# Minibinder substitutions against cobalt-precorrin 5A hydrolase

The target was cobalt-precorrin 5A hydrolase from Nocardia.

Target sequence: MTDSRASLDRVAVGIGLRPGTTADRIVRAVEEVVGQYRIACLATLDTRAAEPEVRAAAAILGVALLGFTAEELSAVEVAHSSPRTESAVGTPSVAESAALLAGNGESVCGRTIVDGIVVAVAYADPI

Starting minibinder sequence: SIEPIRRLLFTFKIKVRIRIKRGTLPPPQAFRRLEEFYRYFDKNGDEEMKRLILEAMEEVEAAAQ

All structures and binding effects described here were computed, and none were measured.

## Trial 1: I14L

I14, on the binder's first helix, rested against a hydrophobic patch formed by target residues A75, V76 and L101. In silico, I14L sharply lowered affinity for the target, and the starting design remained the running best.

The variant had no reliable bound pose. Leucine matches isoleucine in size but branches farther from the backbone, so this patch may be sensitive to shape as well as hydrophobicity.

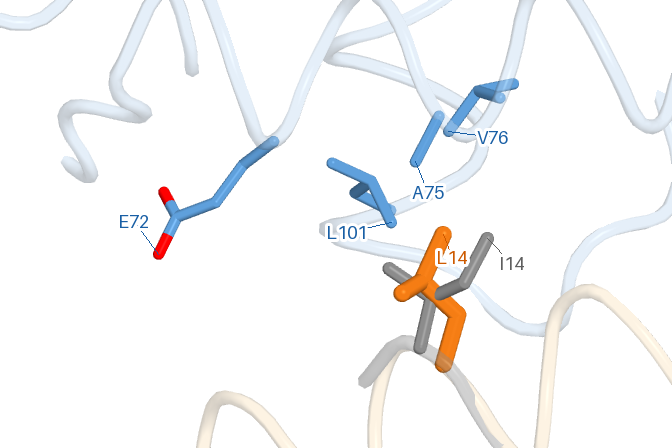
I14L near target residues E72, A75, V76 and L101, with the old side chain in gray, the new one in orange and the target's residues in blue. Throughout, dashed lines are the polar contacts of just the one model drawn; the text follows the consensus of the predictions, so the two can differ.

## Trial 2: I14V+Q29W

This pair shortened I14 and put tryptophan in place of Q29, a second-helix residue that touched the target's I127. As a variant of the running best, I14V+Q29W was predicted to be a much weaker binder, and it was dropped.

Its placement on the target was uncertain. Valine may have underfilled the hydrophobic patch, or tryptophan may have crowded I127, but the trial could not separate the two.

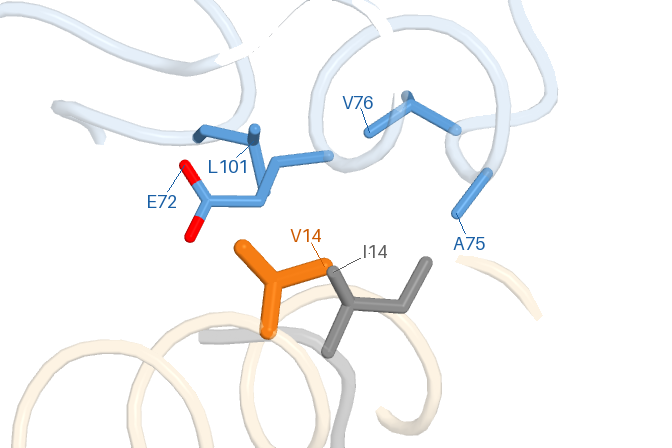
I14V overlaid on the earlier design's pose, with target residues E72, A75, V76 and L101.

## Trial 3: L8M+I14R

Here L8M+I14R was examined, replacing a leucine that lay against the target's G105 and E106 along with the isoleucine on the hydrophobic patch. Predicted binding was greatly diminished, and neither substitution was kept.

No trustworthy contacts emerged. Burying arginine's charge among nonpolar side chains is usually costly, which made I14R the likelier cause, though methionine could have contributed.

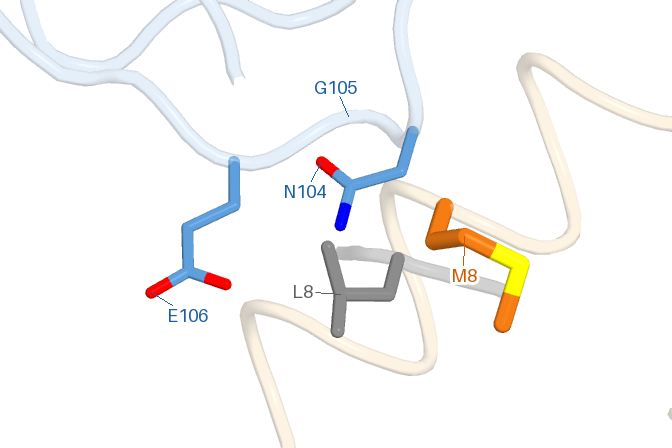
L8M overlaid on the earlier design's pose, beside target residues N104, G105 and E106.

## Trial 4: L8Y+I18R

L8, beside the target's G105 and E106, became tyrosine, while I18, which nestled against target residues F68, E72 and L101, became arginine. L8Y+I18R was expected to weaken the complex severely and was set aside.

The prediction did not settle on a binding mode. Arginine may have been a poor replacement against F68 and L101, and the bulk of tyrosine was another possible burden.

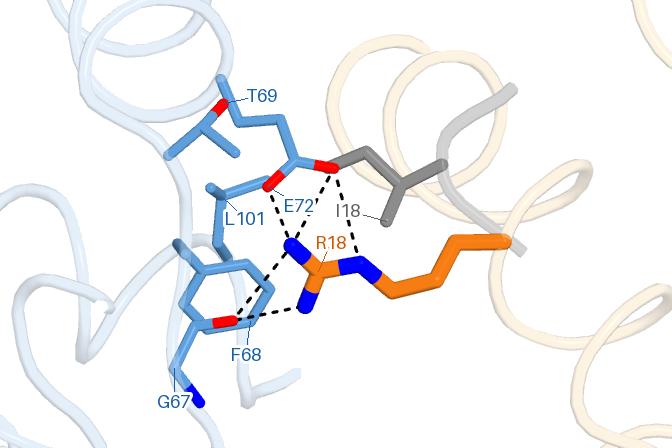
I18R with target residues G67, F68, T69, E72 and L101.

## Trial 5: R19A+Q29L

Both of these binder residues engaged the target's last residue, I127: R19 hydrogen-bonded to its backbone, and Q29 leaned against it. In silico, R19A+Q29L cut affinity steeply, leaving the running best unchanged.

The bound arrangement was unresolved. An alanine side chain cannot form hydrogen bonds, so a looser hold on the end of the target chain was plausible, with the role of Q29L unknown.

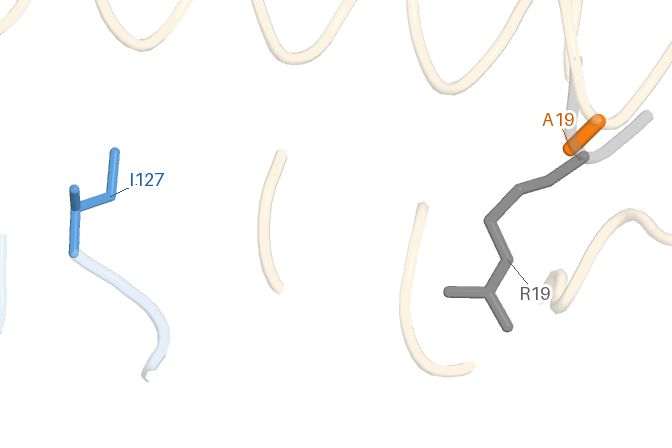
R19A beside the target's I127.

## Trial 6: F10L+R22H

The binder's F10 had no consistent target contact, whereas R22 formed a hydrogen bond to the backbone of target G67 and a salt bridge with target E72. Compared with the running best, F10L+R22H was a far weaker binder in the prediction and was discarded.

No dependable pose was found. Histidine is shorter than arginine and mostly neutral, so it probably could not reproduce both interactions. An effect from F10L remained possible.

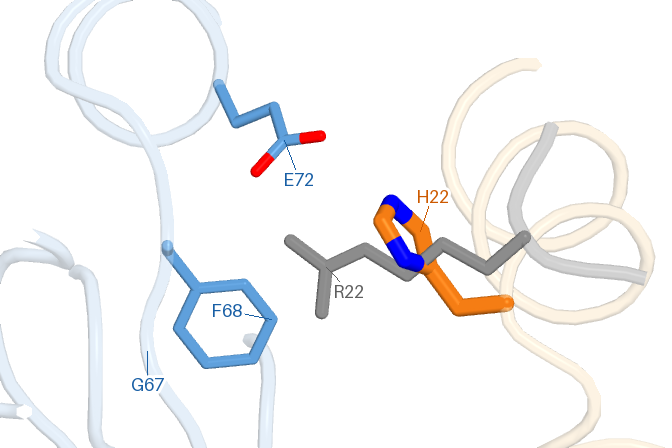
R22H superimposed on the earlier design's pose, with target residues G67, F68 and E72.

## Trial 7: L8Y+R22M

This trial examined L8Y+R22M, altering L8 at the target's G105 and E106 and R22 at the target's G67 and E72. Computed binding fell heavily, so the starting design stayed in place.

The variant could not be positioned with confidence. Methionine is long and flexible but has neither a charge nor a side-chain hydrogen-bond donor, which could explain the loss. Tyrosine at position 8 was also a suspect.

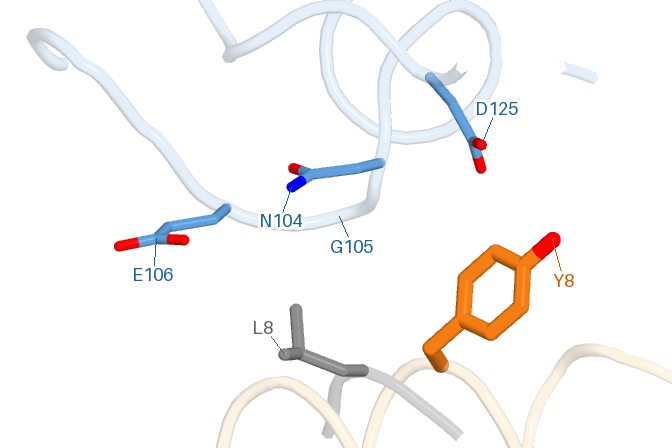
L8Y superimposed on the earlier design's pose, with target residues N104, G105, E106 and D125.

## Trial 8: F10V+R22M

R22, the partner of target G67 and E72, again became methionine, this time with valine replacing F10, which lacked a steady partner. F10V+R22M was expected to leave the complex much weaker and was not carried forward.

Its pose was again uncertain. Removing R22 had now gone badly alongside different companion substitutions, pointing toward the arginine as the common factor.

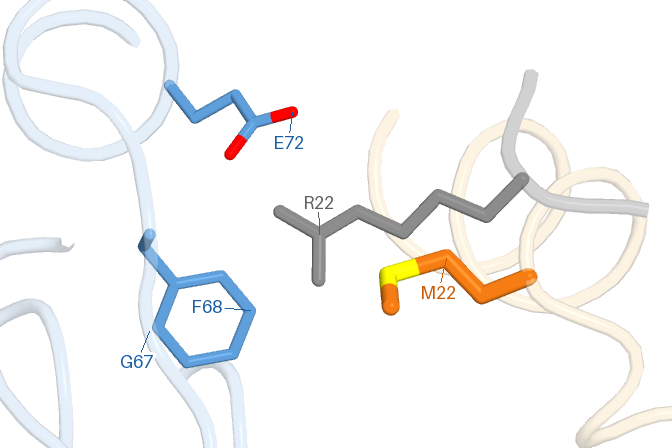
R22M laid onto the earlier design's pose, near target residues G67, F68 and E72.

## Trial 9: I18N

This single substitution placed a small polar amide where I18 had met the target's F68, E72 and L101. In silico, I18N reduced affinity by a wide margin, and isoleucine was retained.

There was no reliable complex to inspect, but the loss belonged to position 18 alone. Asparagine probably covered F68 and L101 poorly, and its amide would be costly to pull out of water.

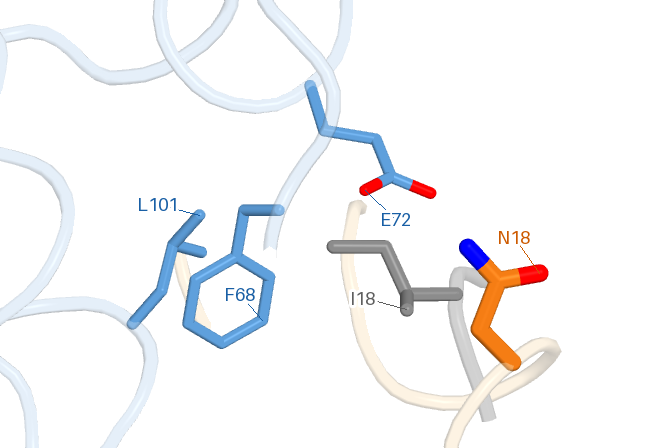
I18N laid onto the earlier design's pose, with target residues F68, E72 and L101.

## Trial 10: F12Y+K15E

The binder's F12 touched target I127, while K15 donated a hydrogen bond to the backbone of target G103 and paired with target D125. As a variant of the running best, F12Y+K15E was predicted to bind far more weakly and was rejected.

New contacts could not be assigned. Glutamate would face a like charge at D125 and could not donate the bond to G103, a likely penalty whatever tyrosine's added hydroxyl did.

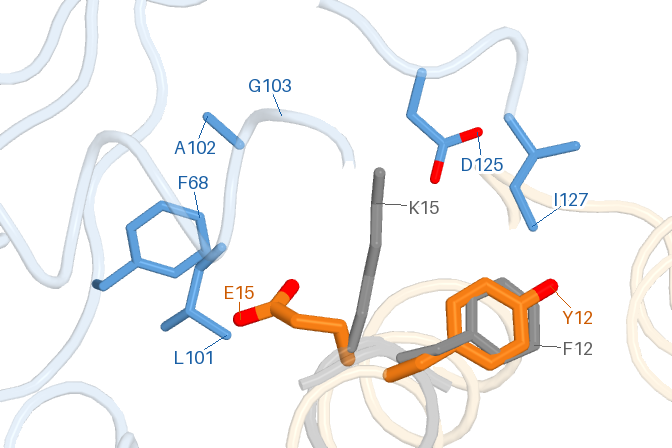
K15E and F12Y overlaid on the earlier design's pose, with target residues including L101, G103, D125 and I127.

## Trial 11: L8K

Here L8K was examined, putting a positive charge where leucine had lain against the target's G105 and E106. Predicted binding was enhanced, and the variant became the running best.

K8 stayed in contact with E106 and formed a salt bridge with it. Elsewhere, the binder's K15 gained a hydrogen bond to the backbone of target A102. Lysine probably suited this acidic spot because its hydrocarbon stem could still pack while its tip complemented the charge.

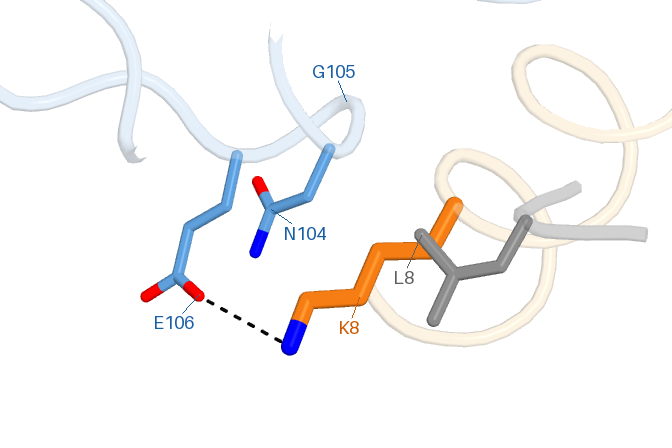
L8K beside target residues N104, G105 and E106.

## Trial 12: R7K+E58R

In the design now carrying K8, R7 lay against the target's H80, and E58, on the binder's third helix, had no regular contact with the target. In silico, R7K+E58R raised affinity, and both substitutions joined the running best.

K7 still touched H80, and R58 found no steady target partner. The contacts therefore did not explain the gain, and neither substitution could be credited alone.

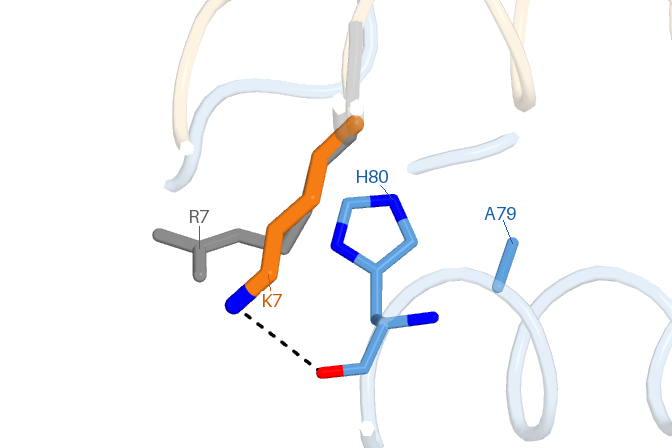
R7K with target residues A79 and H80.

## Trial 13: R22M

Methionine now replaced R22 with no accompanying change, removing the side chain that linked the target's G67 backbone and E72. Relative to the running best, R22M was a much weaker predicted binder, so arginine stayed.

The variant lacked a convincing pose. This substitution was enough by itself to cause a large loss, supporting the inference that arginine's charge and hydrogen bonding anchored this end of the helix.

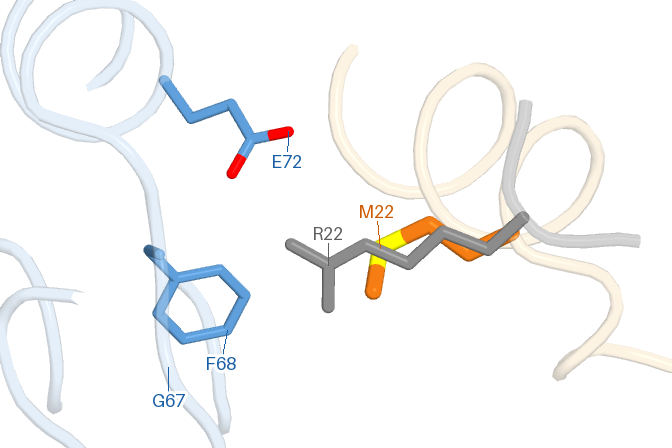
R22M superimposed on the earlier design's pose, beside target residues G67, F68 and E72.

## Trial 14: K7S+K8Q

The pair examined here, K7S+K8Q, neutralized two lysines: K7, next to target H80, and K8, salt-bridged to target E106. Modelled binding was diminished, and both lysines were kept.

S7 hydrogen-bonded to the target's H80 and G105 backbone, while Q8 touched target N104 and hydrogen-bonded to E106. The salt bridge was gone, however, as was a contact between binder K15 and target I127. The new hydrogen bonds apparently did not make up for what was lost.

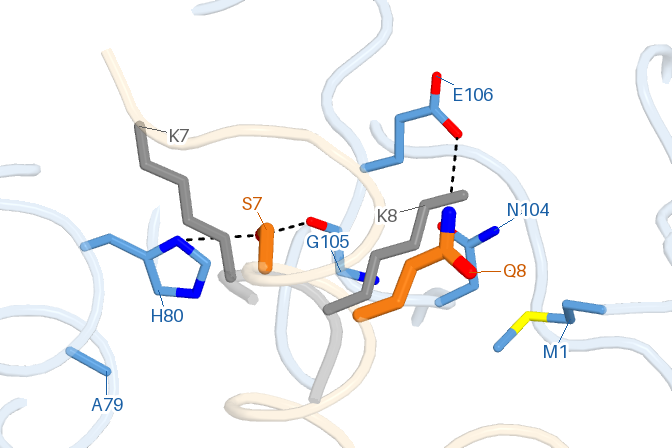
K8Q and K7S with target residues including H80, N104, G105 and E106.

## Trial 15: T11H+I14L

The binder's T11 hydrogen-bonded to target H80 and fitted against target L101 and G105, one helical turn from I14 on its hydrophobic patch. T11H+I14L was expected to weaken the complex greatly and was not adopted.

No clear binding mode emerged. I14L had already been damaging alone in the starting design, so this result said little about histidine, although its ring might have crowded the site.

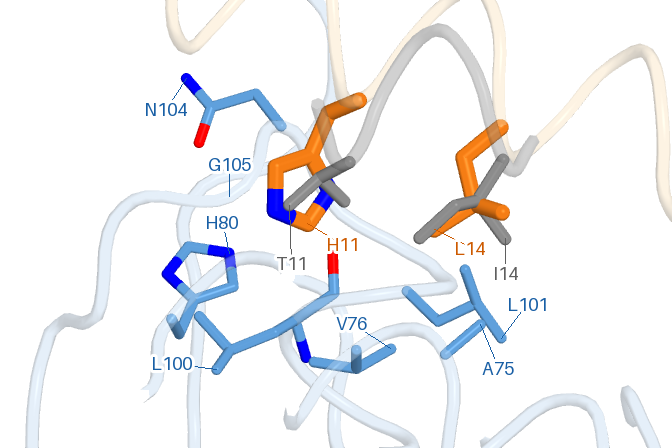
T11H and I14L with target residues including A75, V76, H80, L101 and G105.

## Trial 16: I14N+K15R

I14 covered the target's A75, V76 and L101. Its neighbor K15 touched target L101 and I127 while bonding to G103 and D125. In silico, I14N+K15R lowered affinity drastically, and the running best held.

The modelled complex was too uncertain to interpret. Arginine preserved the positive charge, making polar asparagine on a nonpolar patch the more obvious problem, but arginine's larger head group might also have fitted badly.

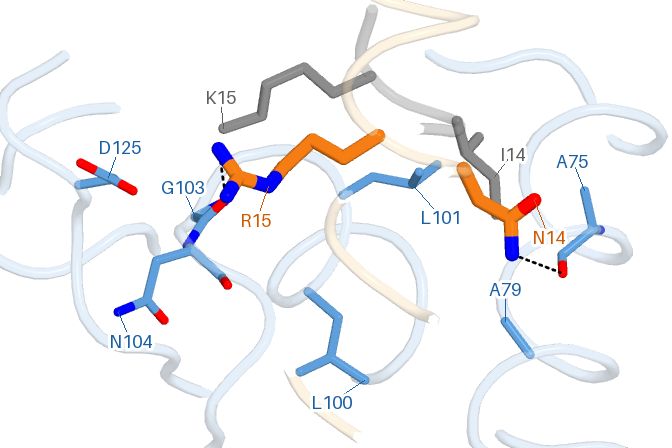
K15R and I14N with target residues including A75, L101, G103 and D125.

## Trial 17: I18R+P26V

I18 sat against target F68, E72 and L101, and P26, in the loop after the binder's first helix, touched target I127. As a variant of the running best, I18R+P26V was computed to be a far weaker binder and was dropped.

R18 touched F68, hydrogen-bonded to the G67 backbone and formed a salt bridge with E72, but the binder's R22 lost those same two bonds. Position 18 also gave up L101, and neither V26 nor K15 held on to I127. The new arginine seemed merely to take over R22's partners at the cost of packing, though losing proline may have unsettled the loop too.

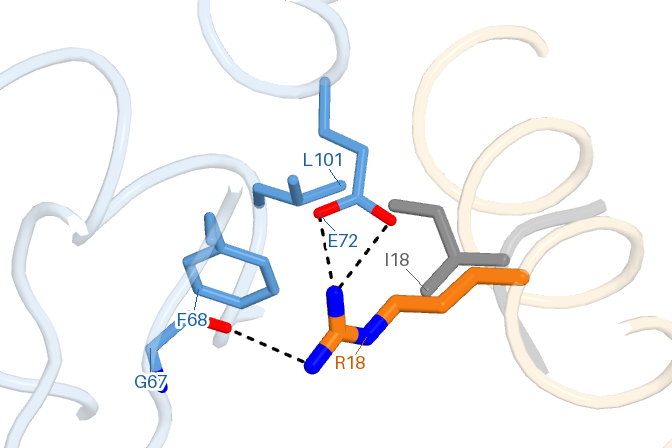
I18R with target residues G67, F68, E72 and L101.

## Trial 18: F10K+Y40F

Here F10K+Y40F was examined. In the running best, F10 touched the target's A79, while Y40, on the binder's second helix, had no lasting target contact. Predicted binding was enhanced, and both substitutions were carried forward.

K10 kept the contact with A79, and F40 gained none. The binder's K8 picked up a contact with target G105, while K15 lost its contact with target I127. These small shifts did not clearly explain the improvement or show which substitution produced it.

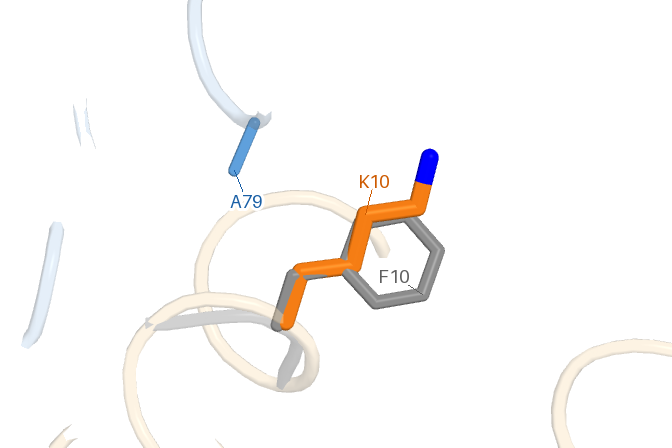
F10K beside the target's A79.

## The overall best design

The best design came from trial 18 and carried R7K+L8K+F10K+Y40F+E58R. It was predicted to bind far better than the start, with a confidently modelled interface.

Final sequence: SIEPIRKKLKTFKIKVRIRIKRGTLPPPQAFRRLEEFYRFFDKNGDEEMKRLILEAMREVEAAAQ

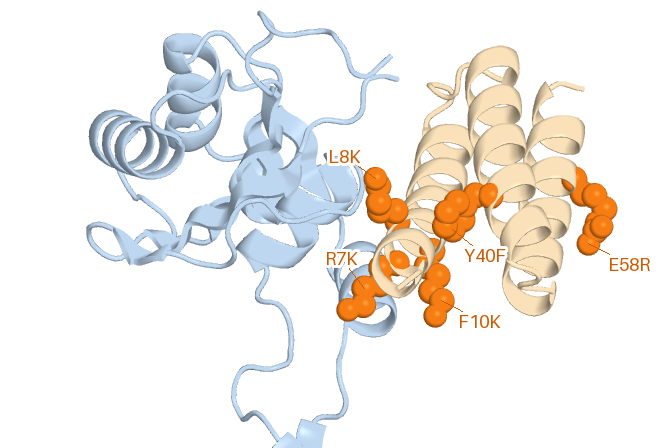
The whole final complex, with the target in pale blue, the binder in pale orange and the side chains that differ from the start as orange spheres.

## What this target wants from a binder

The predictions favored an interface carried by the binder's first helix, with a hydrophobic center: I14 against target A75, V76 and L101, and I18 against target F68, E72 and L101. Every variant that replaced either isoleucine fared much worse, even with a change as mild as I14L.

Around that center, they favored positive side chains facing the target's acidic residues: K8 with E106, K15 with D125 and the G103 backbone, and R22 with E72 and the G67 backbone. Single substitutions supported the choices at positions 8 and 22, while the evidence for K15 came only from pairs.

In the final model, the binder's K7 and T11 met target H80, and K10 met target A79. Binder residues F12, R19, Q29 and R33 gathered around target I127, with R33 also pairing with D125. Their individual contributions were not isolated.

The predictions argued against reshaping the hydrophobic center or making it polar, placing a negative charge opposite D125, and stripping the charge from position 22. They also gave no reward to variants whose new polar bonds came at the expense of existing salt bridges and packing.